An antibody that binds this protein must deal with two kinds of surface side by side. Arginines 42 and 46 put positive charge on a helical face, with glutamates 33 and 35 nearby. Around them lie small polar threonines and a greasy patch of isoleucine, leucine and alanine. The binder has to answer the charges without leaving the greasy patch uncovered. The target is an XRE family transcriptional regulator from Corynebacterium, possibly one domain of it, and the binder is an antibody Fv with a heavy chain (HC) and a light chain (LC). Every complex here is a computed model, and each verdict on binding comes from scoring that model, not from an experiment.

Target sequence: MKNARECNSGRFLLSLNEIDLVKRRHKISTITELEGITGITRKTWREALATREPKPAVLQALAGLGARPNRVLVADDLQQAVA

Starting Fv, heavy then light chain: VH: EVQLQQSGAELVRAGSSVKMSCKASGYTFIYRDMNWVKQRPGQGLEWIGYIVPYKDKTKYNEKFKGKTTLTVDKSSSTAYMQLRSLTSEDSAVYFCAREIDTTPYELFDYWGQGTTLTVSS VL: DIQMTQTTSSLSASLGDRVTISCRASQDISRYLNWYQQKPDGTVKLLIYYASRLQSGVPSRFSGSGSGTDYSLTISNLEQEDIATYFCQQTKGDLYTFGGGTKLEIK

Structure prediction before any mutation:
Amino acid sequence: MKNARECNSGRFLLSLNEIDLVKRRHKISTITELEGITGITRKTWREALATREPKPAVLQALAGLGARPNRVLVADDLQQAVA
Amino acid sequence: EVQLQQSGAELVRAGSSVKMSCKASGYTFIYRDMNWVKQRPGQGLEWIGYIVPYKDKTKYNEKFKGKTTLTVDKSSSTAYMQLRSLTSEDSAVYFCAREIDTTPYELFDYWGQGTTLTVSS
Amino acid sequence: DIQMTQTTSSLSASLGDRVTISCRASQDISRYLNWYQQKPDGTVKLLIYYASRLQSGVPSRFSGSGSGTDYSLTISNLEQEDIATYFCQQTKGDLYTFGGGTKLEIK
């Protein structure tokens, strides 16, 4: 039986591409700038960028910077390991 | 080109203070942390602390907190480290090192050439 | 505080050799581990970050590996310019700590 038990894990990750677009639009290059502009700490930004976990505060900050709601998340395709 | 140019060697007496500099060029100074690192002869590297020029915020290794003051002059893109109450244990080479700050990983991507401090009795 | 140990303080090898330098953390550092090179003239540069990622401009004969508490730097096809002292650094904790260094000499 080779049915792909393929259900995606149902997990969404932050889009690093959309975050980069938002940073370029606002001329932000460093994480320290992100803290200064958004009020979200550098630690929180580093965790979000390293893990891509879409924490509510980070999503809200990205929305305030003009991130597109249909582009700010992507499906986690790492778990596409169906048989 | 990113450069960190440190001030020249210092020979000072025990009990006095010294202030050394690290002039940055080739990048936007206020948005990257400046770290300081100590290296005693024949010994490894020891992190002293950092300063965030954008908001004049410092973080110190507790070992150095009463010994060291980190400051910046934003207009000249220069970081300073002052060491007080000098003893022979303070004789070392001191480096400034820039935090990369464009990735979630903390790392020092550019280093100054080092300033040699010799404390005489 | 997280302590970093480089057990080998000095290492001799021949040109063209493959050399491995070890670094051990006193607790899990989750790959938050950098490698720096200090040349004999005292200049320092970053080689490897996040245990295995090669910094821009660093030759591909340098590589890093490890996880948890055990990490290593490997230099393949050793060249004369690789005479240096190599330091690991952890950034998992609030206190950034360095290993004691491994001095590499060409025999």
């Amino acid at each position: 039986m080779k049915n792909a038990r393929e259900c995606n894990s149902g997990r969404f990750l932050l889009s690093l591409n959309e975050i980069d677009l938002v940073k370029r639009r606002h001329k932000i290059s460093t994480i320290t700038e992100l803290e200064g502009i958004t009020g979200i700490t550098r630690k929180t930004w580093r965790e979000a960028l390293a893990t891509r976990e879409p924490k509510p505060a980070v999503l809200q900050a990205l929305a305030g910077l003009g991130a597109r709601p249909n582009r700010v998340l992507v499906a986690d395709d790492l778990q596409q390991a169906v048989a | 080109e990113v450069q960190l140019q440190q001030s020249g060697a210092e020979l000072v007496r025990a009990g006095s203070s010294v202030k050394m500099s690290c002039k940055a060029s080739g990048y936007t100074f206020i948005y990257r942390d400046m770290n300081w690192v100590k290296q005693r002869p024949g010994q490894g590297l020891e992190w002293i602390g950092y300063i965030v020029p954008y908001k004049d915020k410092t973080k110190y290794n507790e070992k150095f907190k009463g010994k060291t003051t980190l400051t910046v002059d934003k207009s000249s893109s220069t970081a300073y480290m002052q060491l007080r109450s000098l003893t022979s244990e303070d004789s070392a080479v001191y480096f400034c090192a820039r935090e990369i700050d464009t990735t979630p990983y903390e790392l020092f991507d550019y280093w100054g050439q080092g300033t040699t401090l010799t404390v005489s009795s | 505080d997280i302590q970093m140990t480089q057990t080998t303080s000095s290492l001799s090898a021949s040109l063209g050799d493959r050399v491995t330098i070890s670094c051990r953390a006193s607790q899990d550092i989750s790959r938050y581990l950098n490698w720096y090179q200090q040349k004999p003239d005292g200049t320092v540069k970053l080689l490897i970050y996040y245990a295995s990622r090669l910094q821009s401009g660093v030759p591909s004969r340098f590589s890093g590996s490890g996880s948890g508490t055990d990490y290593s730097l490997t230099i393949s096809n050793l060249e004369q310019e690789d005479i240096a002292t190599y330091f690991c650094q952890q950034t998992k904790g609030d206190l950034y700590t360095f290993g004691g260094g491994t001095k590499l000499e060409i025999k």

Residues are numbered sequentially along each chain. In the starting model the heavy chain makes all the listed contacts. Each design below changes the current lead, which is at first the starting Fv.

The first design carries HC P104E, in CDR-H3. It is predicted to impair binding severely, so the lead stands. Pro104 lies against the target's Arg46, Leu49 and Ala50. With Glu104 the model settles on no reliable pose, so there are no new contacts to compare. A likely reason is that a charged side chain suits Leu49 and Ala50 poorly, even with an arginine nearby.

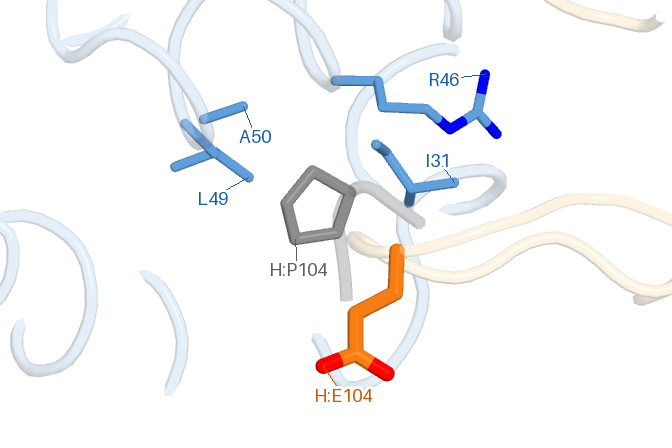
HC P104E near target residues Ile31, Arg46, Leu49 and Ala50, with the old side chain in gray, the new one in orange and the target in blue. The close-ups each come from a single predicted structure, whose polar contacts are dashed; the text counts only contacts that most of the models share.

Next comes HC K55R, in CDR-H2. Predicted affinity decreases sharply, and the mutation is dropped. Lys55 forms a salt bridge with the target's Glu35. Arginine keeps the positive charge, yet the modelled complex loses its confident placement. Charge alone cannot explain this; arginine's larger head group may be harder to fit.

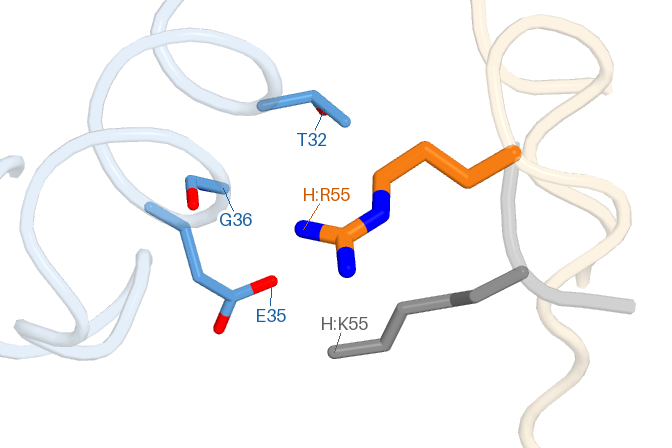
HC K55R, with target residues Thr32, Glu35 and Gly36.

HC L107P sits late in CDR-H3. It is expected to enhance affinity by a large margin, and it becomes part of the current lead. Neither Leu107 nor Pro107 has a steady contact with the target, so any effect must be indirect. Elsewhere in the loop, HC Glu99 gains a salt bridge with Arg46, and HC Pro104 reaches Ile31. Proline is stiffer than leucine and may favor a helpful loop shape, but the contacts do not prove it.

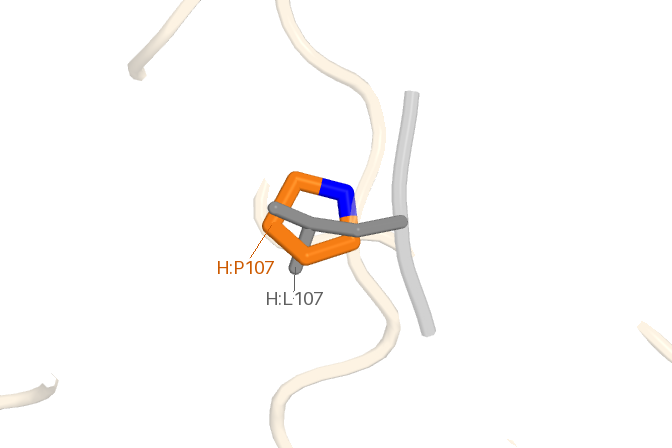
HC L107P, a position with no target residue close enough to draw.

HC V52L enlarges a nonpolar side chain in CDR-H2. The calculation sees no clear change, and Val52 stays in the lead. Val52 only grazes the target's Thr32 and Arg42, while Leu52 rests firmly against both. Other contacts shift too: HC Tyr31 moves its backbone hydrogen bond from Thr30 to Thr32, and HC Tyr54 loses its hydrogen bond to Glu35 and its contact with Gly36. These losses may offset the gain.

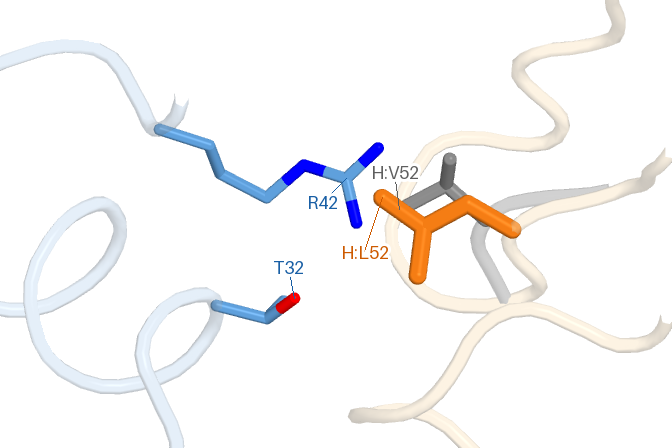
HC V52L beside target residues Thr32 and Arg42.

HC I100D places a negative charge in CDR-H3. Predicted affinity is essentially unchanged, and the lead keeps Ile100. Neither side chain steadily touches the target, which fits the flat result. Two contacts do fade, Tyr31 with Thr32 and Pro104 with Ile31, at no evident cost.

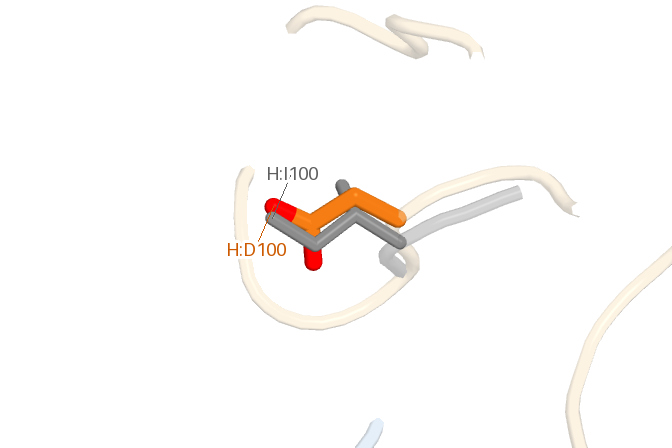
HC I100D, with no target residue near enough to draw.

HC D33N, in CDR-H1, swaps an acid for its neutral amide. The mutation is strongly disfavored by the calculation and is not kept. Asp33 forms a salt bridge with the target's Arg42. Asparagine is nearly the same size but has no charge, and the model no longer finds a dependable pose. Loss of the negative charge facing an arginine is the probable reason.

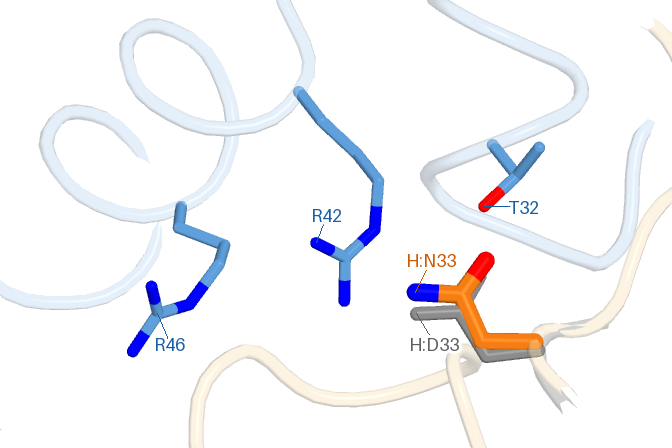
HC D33N, with target residues Thr32, Arg42 and Arg46.

HC Y105F removes one hydroxyl in CDR-H3. It is computed to be neither favorable nor unfavorable, and Tyr105 remains. Both side chains lightly brush Ala50 on the target. The hydroxyl has no listed partner there, so its loss would be expected to matter little.

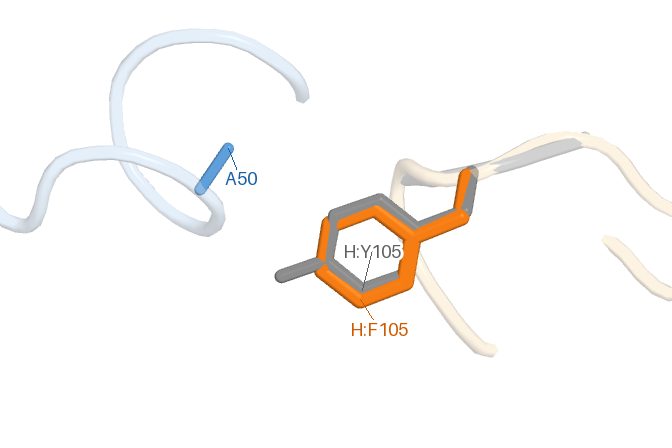
HC Y105F next to target residue Ala50.

HC Y54K replaces an aromatic ring in CDR-H2 with a flexible, positively charged chain. Binding is predicted to be greatly impaired, and the lead is unchanged. Tyr54 covers the target's Thr32 and Gly36 and hydrogen-bonds to Glu35. Lysine could in principle attract Glu35, but the model cannot place this variant with confidence. The missing aromatic surface is a plausible cause.

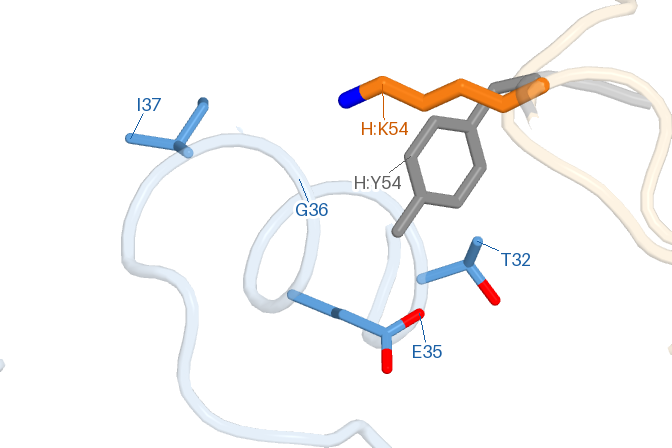
HC Y54K, with the variant laid onto the earlier design's pose, near target residues Thr32, Glu35, Gly36 and Ile37.

HC E99D shortens an acid in CDR-H3 while keeping its charge. Predicted affinity holds about level, so Glu99 stays. Glu99 forms a salt bridge with the target's Arg46, whereas Asp99 only skims that arginine. The computed binding seems not to depend heavily on this one salt bridge, perhaps because HC Asp101 also pairs with Arg46.

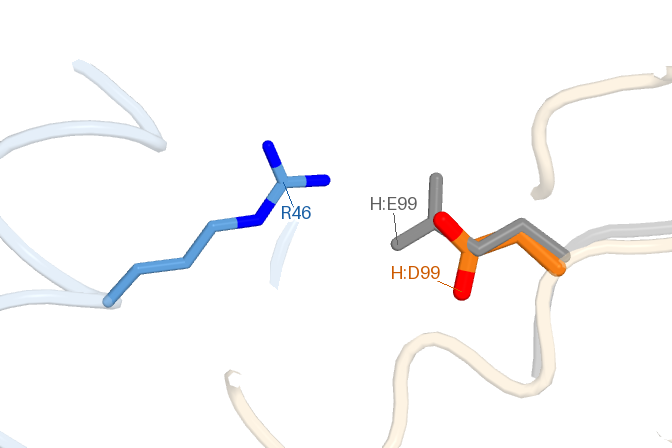
HC E99D facing target residue Arg46.

HC T103P puts a proline directly before Pro104. It is computed to be strongly unfavorable and is rejected. Thr103 makes only a faint contact with Ile31, so a lost contact hardly accounts for the drop. The variant has no trustworthy pose; added stiffness at this point in the loop may be to blame.

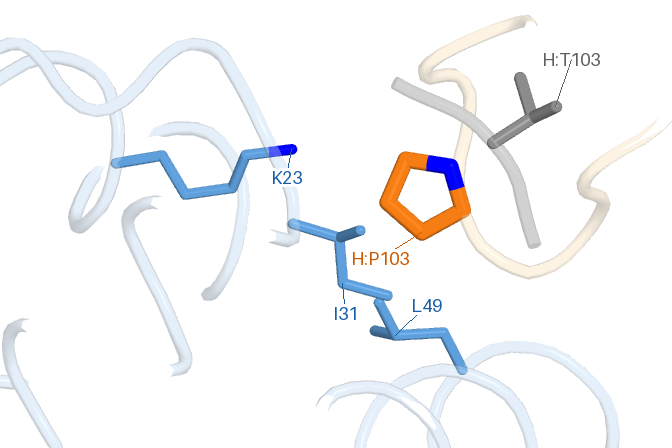
HC T103P, with target residues Lys23, Ile31 and Leu49.

HC E106R reverses a charge in CDR-H3. It is predicted to improve binding clearly, and Arg106 joins Pro107 in the current lead. The contacts do not explain why. Glu106 forms a salt bridge with the target's Arg46; Arg106 still lies against Arg46 but brings like charge close to both Arg42 and Arg46, which would normally count against it.

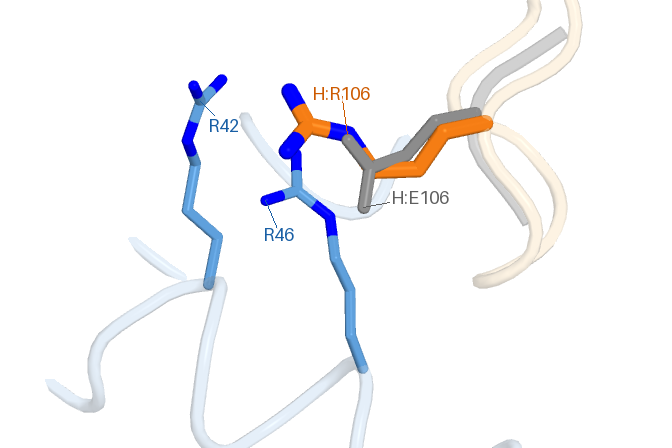
HC E106R, with target residues Arg42 and Arg46.

The next design combines HC R32H in CDR-H1 with LC Q55H in CDR-L2 and LC K92Y in CDR-L3. Together they leave predicted affinity about where it was, and none is carried forward. HC Arg32 rests on the target's Thr30, while His32 touches it only lightly. HC Tyr31 trades a backbone hydrogen bond to Thr30 for side-chain contact with it, and HC Asp101 gains a hydrogen bond to the backbone of Ile31. Neither light-chain position steadily meets the target before or after.

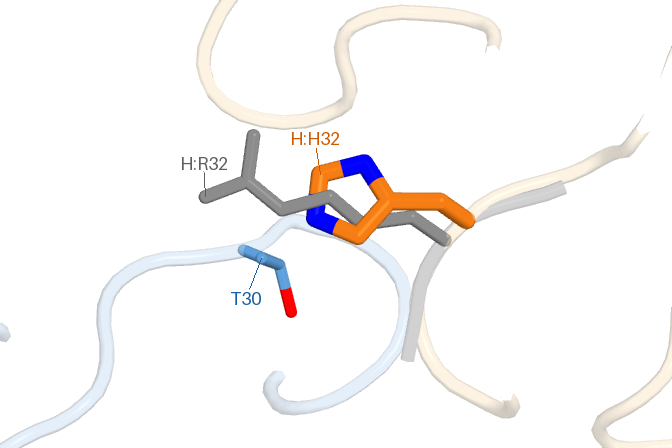
HC R32H from the three-mutation design, with target residue Thr30.

HC R32H alone isolates the heavy-chain part of that set. The calculation again favors neither version, and Arg32 stays for now. His32 is smaller and grips Thr30 less, but Tyr31 now contacts Thr30 and hydrogen-bonds through its backbone to Thr32. That local exchange may explain the balance.

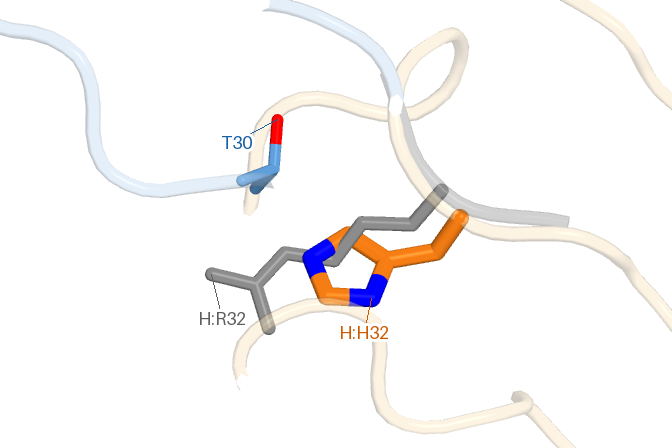
HC R32H as a single mutation, with target residue Thr30.

LC Q55H is also taken alone. It is expected neither to enhance nor to reduce affinity noticeably, and Gln55 is retained. Neither side chain has a steady target contact, so the mutation has little to act on.

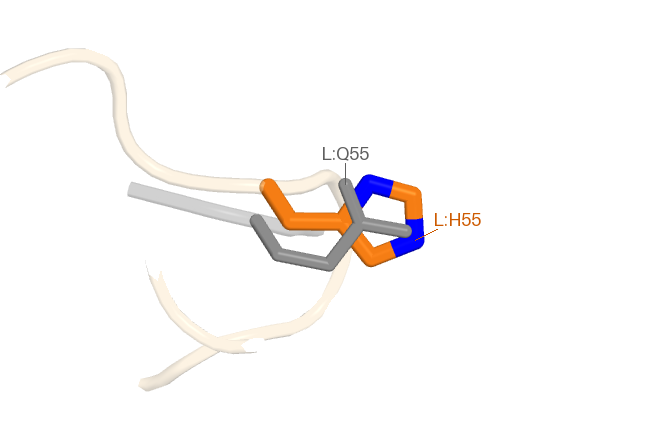
LC Q55H, with no target residue close enough to draw.

HC R32H, HC V52L and HC I100D now go in together. The combination is favored by the calculation, a plain gain, and all three enter the current lead alongside Arg106 and Pro107. His32 still rests on Thr30, Leu52 touches Thr32 as well as Arg42, and Asp100 makes no steady contact. HC Asp33 gains a salt bridge with Arg46, while HC Lys55 loses its own with Glu35. Each mutation alone made no clear difference, two of them in an earlier lead, so the gain cannot be assigned to any one.

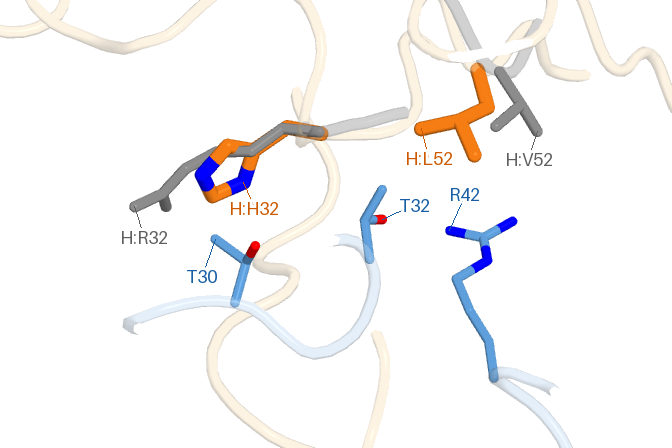
HC R32H and HC V52L, with target residues Thr30, Thr32 and Arg42.

HC P104G strips the side chain from position 104. Predicted affinity falls steeply, and Pro104 is kept. Pro104 covers Arg46, Leu49 and Ala50; Gly104 merely grazes Ile31 and Arg46. Contacts from Asp33 to Arg46 and from Leu52 to Arg42 vanish as well. Like glutamate, glycine fails to supply a compact nonpolar surface here, which probably matters.

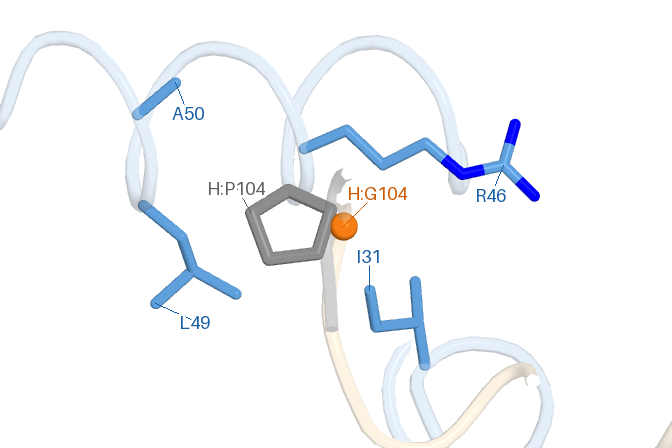
HC P104G, with target residues Ile31, Arg46, Leu49 and Ala50.

HC K57R, HC Y105G and HC R106I are tried as a set. They are predicted to reduce affinity greatly, and none is adopted. Arg57 gains a salt bridge with Glu35 while staying near the like-charged Arg42. Gly105 gives up the contact with Ala50, and Ile106 still touches Arg46 but has no charge. The Asp33 to Arg46 and Leu52 to Arg42 contacts also disappear. Nothing here separates the three, so the blame stays shared.

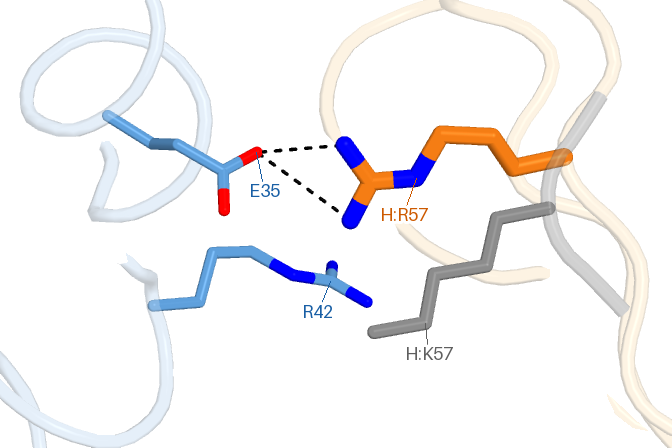
HC K57R, with target residues Glu35 and Arg42.

HC Y31N replaces an aromatic ring in CDR-H1 with a small polar side chain. Predicted affinity is nearly the same, and Tyr31 stays. Tyr31 touches Thr30, Thr32 and Glu33; Asn31 keeps Thr30 and Glu33. The backbone hydrogen bond to Thr32 survives, which may be why so little changes.

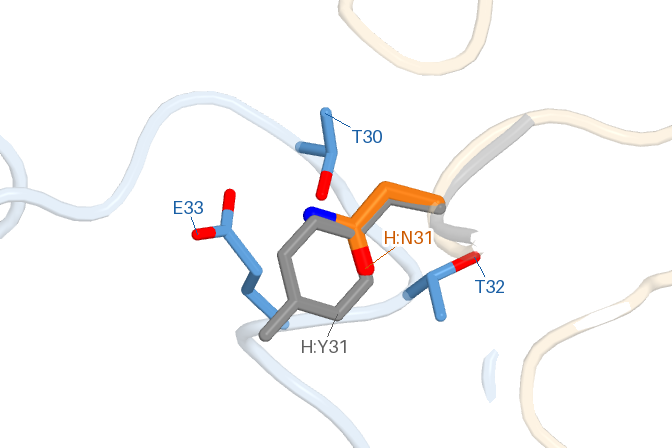
HC Y31N, with target residues Thr30, Thr32 and Glu33.

The best design overall is therefore the lead carrying HC R32H, V52L, I100D, E106R and L107P, with the light chain unchanged. Its affinity is predicted to be far better than that of the starting Fv.

Final Fv, heavy then light chain: VH: EVQLQQSGAELVRAGSSVKMSCKASGYTFIYHDMNWVKQRPGQGLEWIGYILPYKDKTKYNEKFKGKTTLTVDKSSSTAYMQLRSLTSEDSAVYFCAREDDTTPYRPFDYWGQGTTLTVSS VL: DIQMTQTTSSLSASLGDRVTISCRASQDISRYLNWYQQKPDGTVKLLIYYASRLQSGVPSRFSGSGSGTDYSLTISNLEQEDIATYFCQQTKGDLYTFGGGTKLEIK

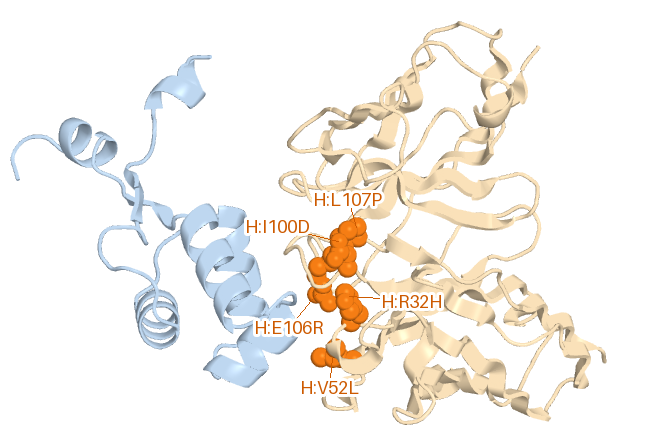
The whole final complex, with the target in pale blue, the binder in pale orange and the side chains that differ from the start as orange spheres.

What the predictions favor is a heavy-chain interface built around a few demanding positions. Position 33 wants a negative charge for Arg42 and, in the final model, Arg46; removing that charge is heavily penalized. Asp101 also pairs with both arginines and hydrogen-bonds around Ile31 and Thr32, though no design tests it. Position 104 wants a compact nonpolar residue against Leu49 and Ala50: both glutamate and glycine fare badly. Position 54 favors tyrosine over lysine beside Thr32 and Gly36.

Other positions are more forgiving. Tyrosine or asparagine serves at 31, glutamate or aspartate at 99, and tyrosine or phenylalanine at 105. Glycine at 105 appears only in a losing set, so its own cost is unknown. Position 55 disfavors arginine, yet the lead improves even as Lys55 loses its salt bridge, so that contact does not look essential. Histidine at 32, leucine at 52 and aspartate at 100 help as a group, without a clear individual share.

Within CDR-H3, proline is strongly favored at 107 and strongly disfavored at 103, so stiffening the loop is not good or bad in itself. Arginine at 106 is favored over glutamate despite the nearby arginines, a reminder that counting charges does not always predict the outcome. The safest course is to keep Asp33, Tyr54 and Pro104, and to avoid putting charge where the greasy patch needs cover.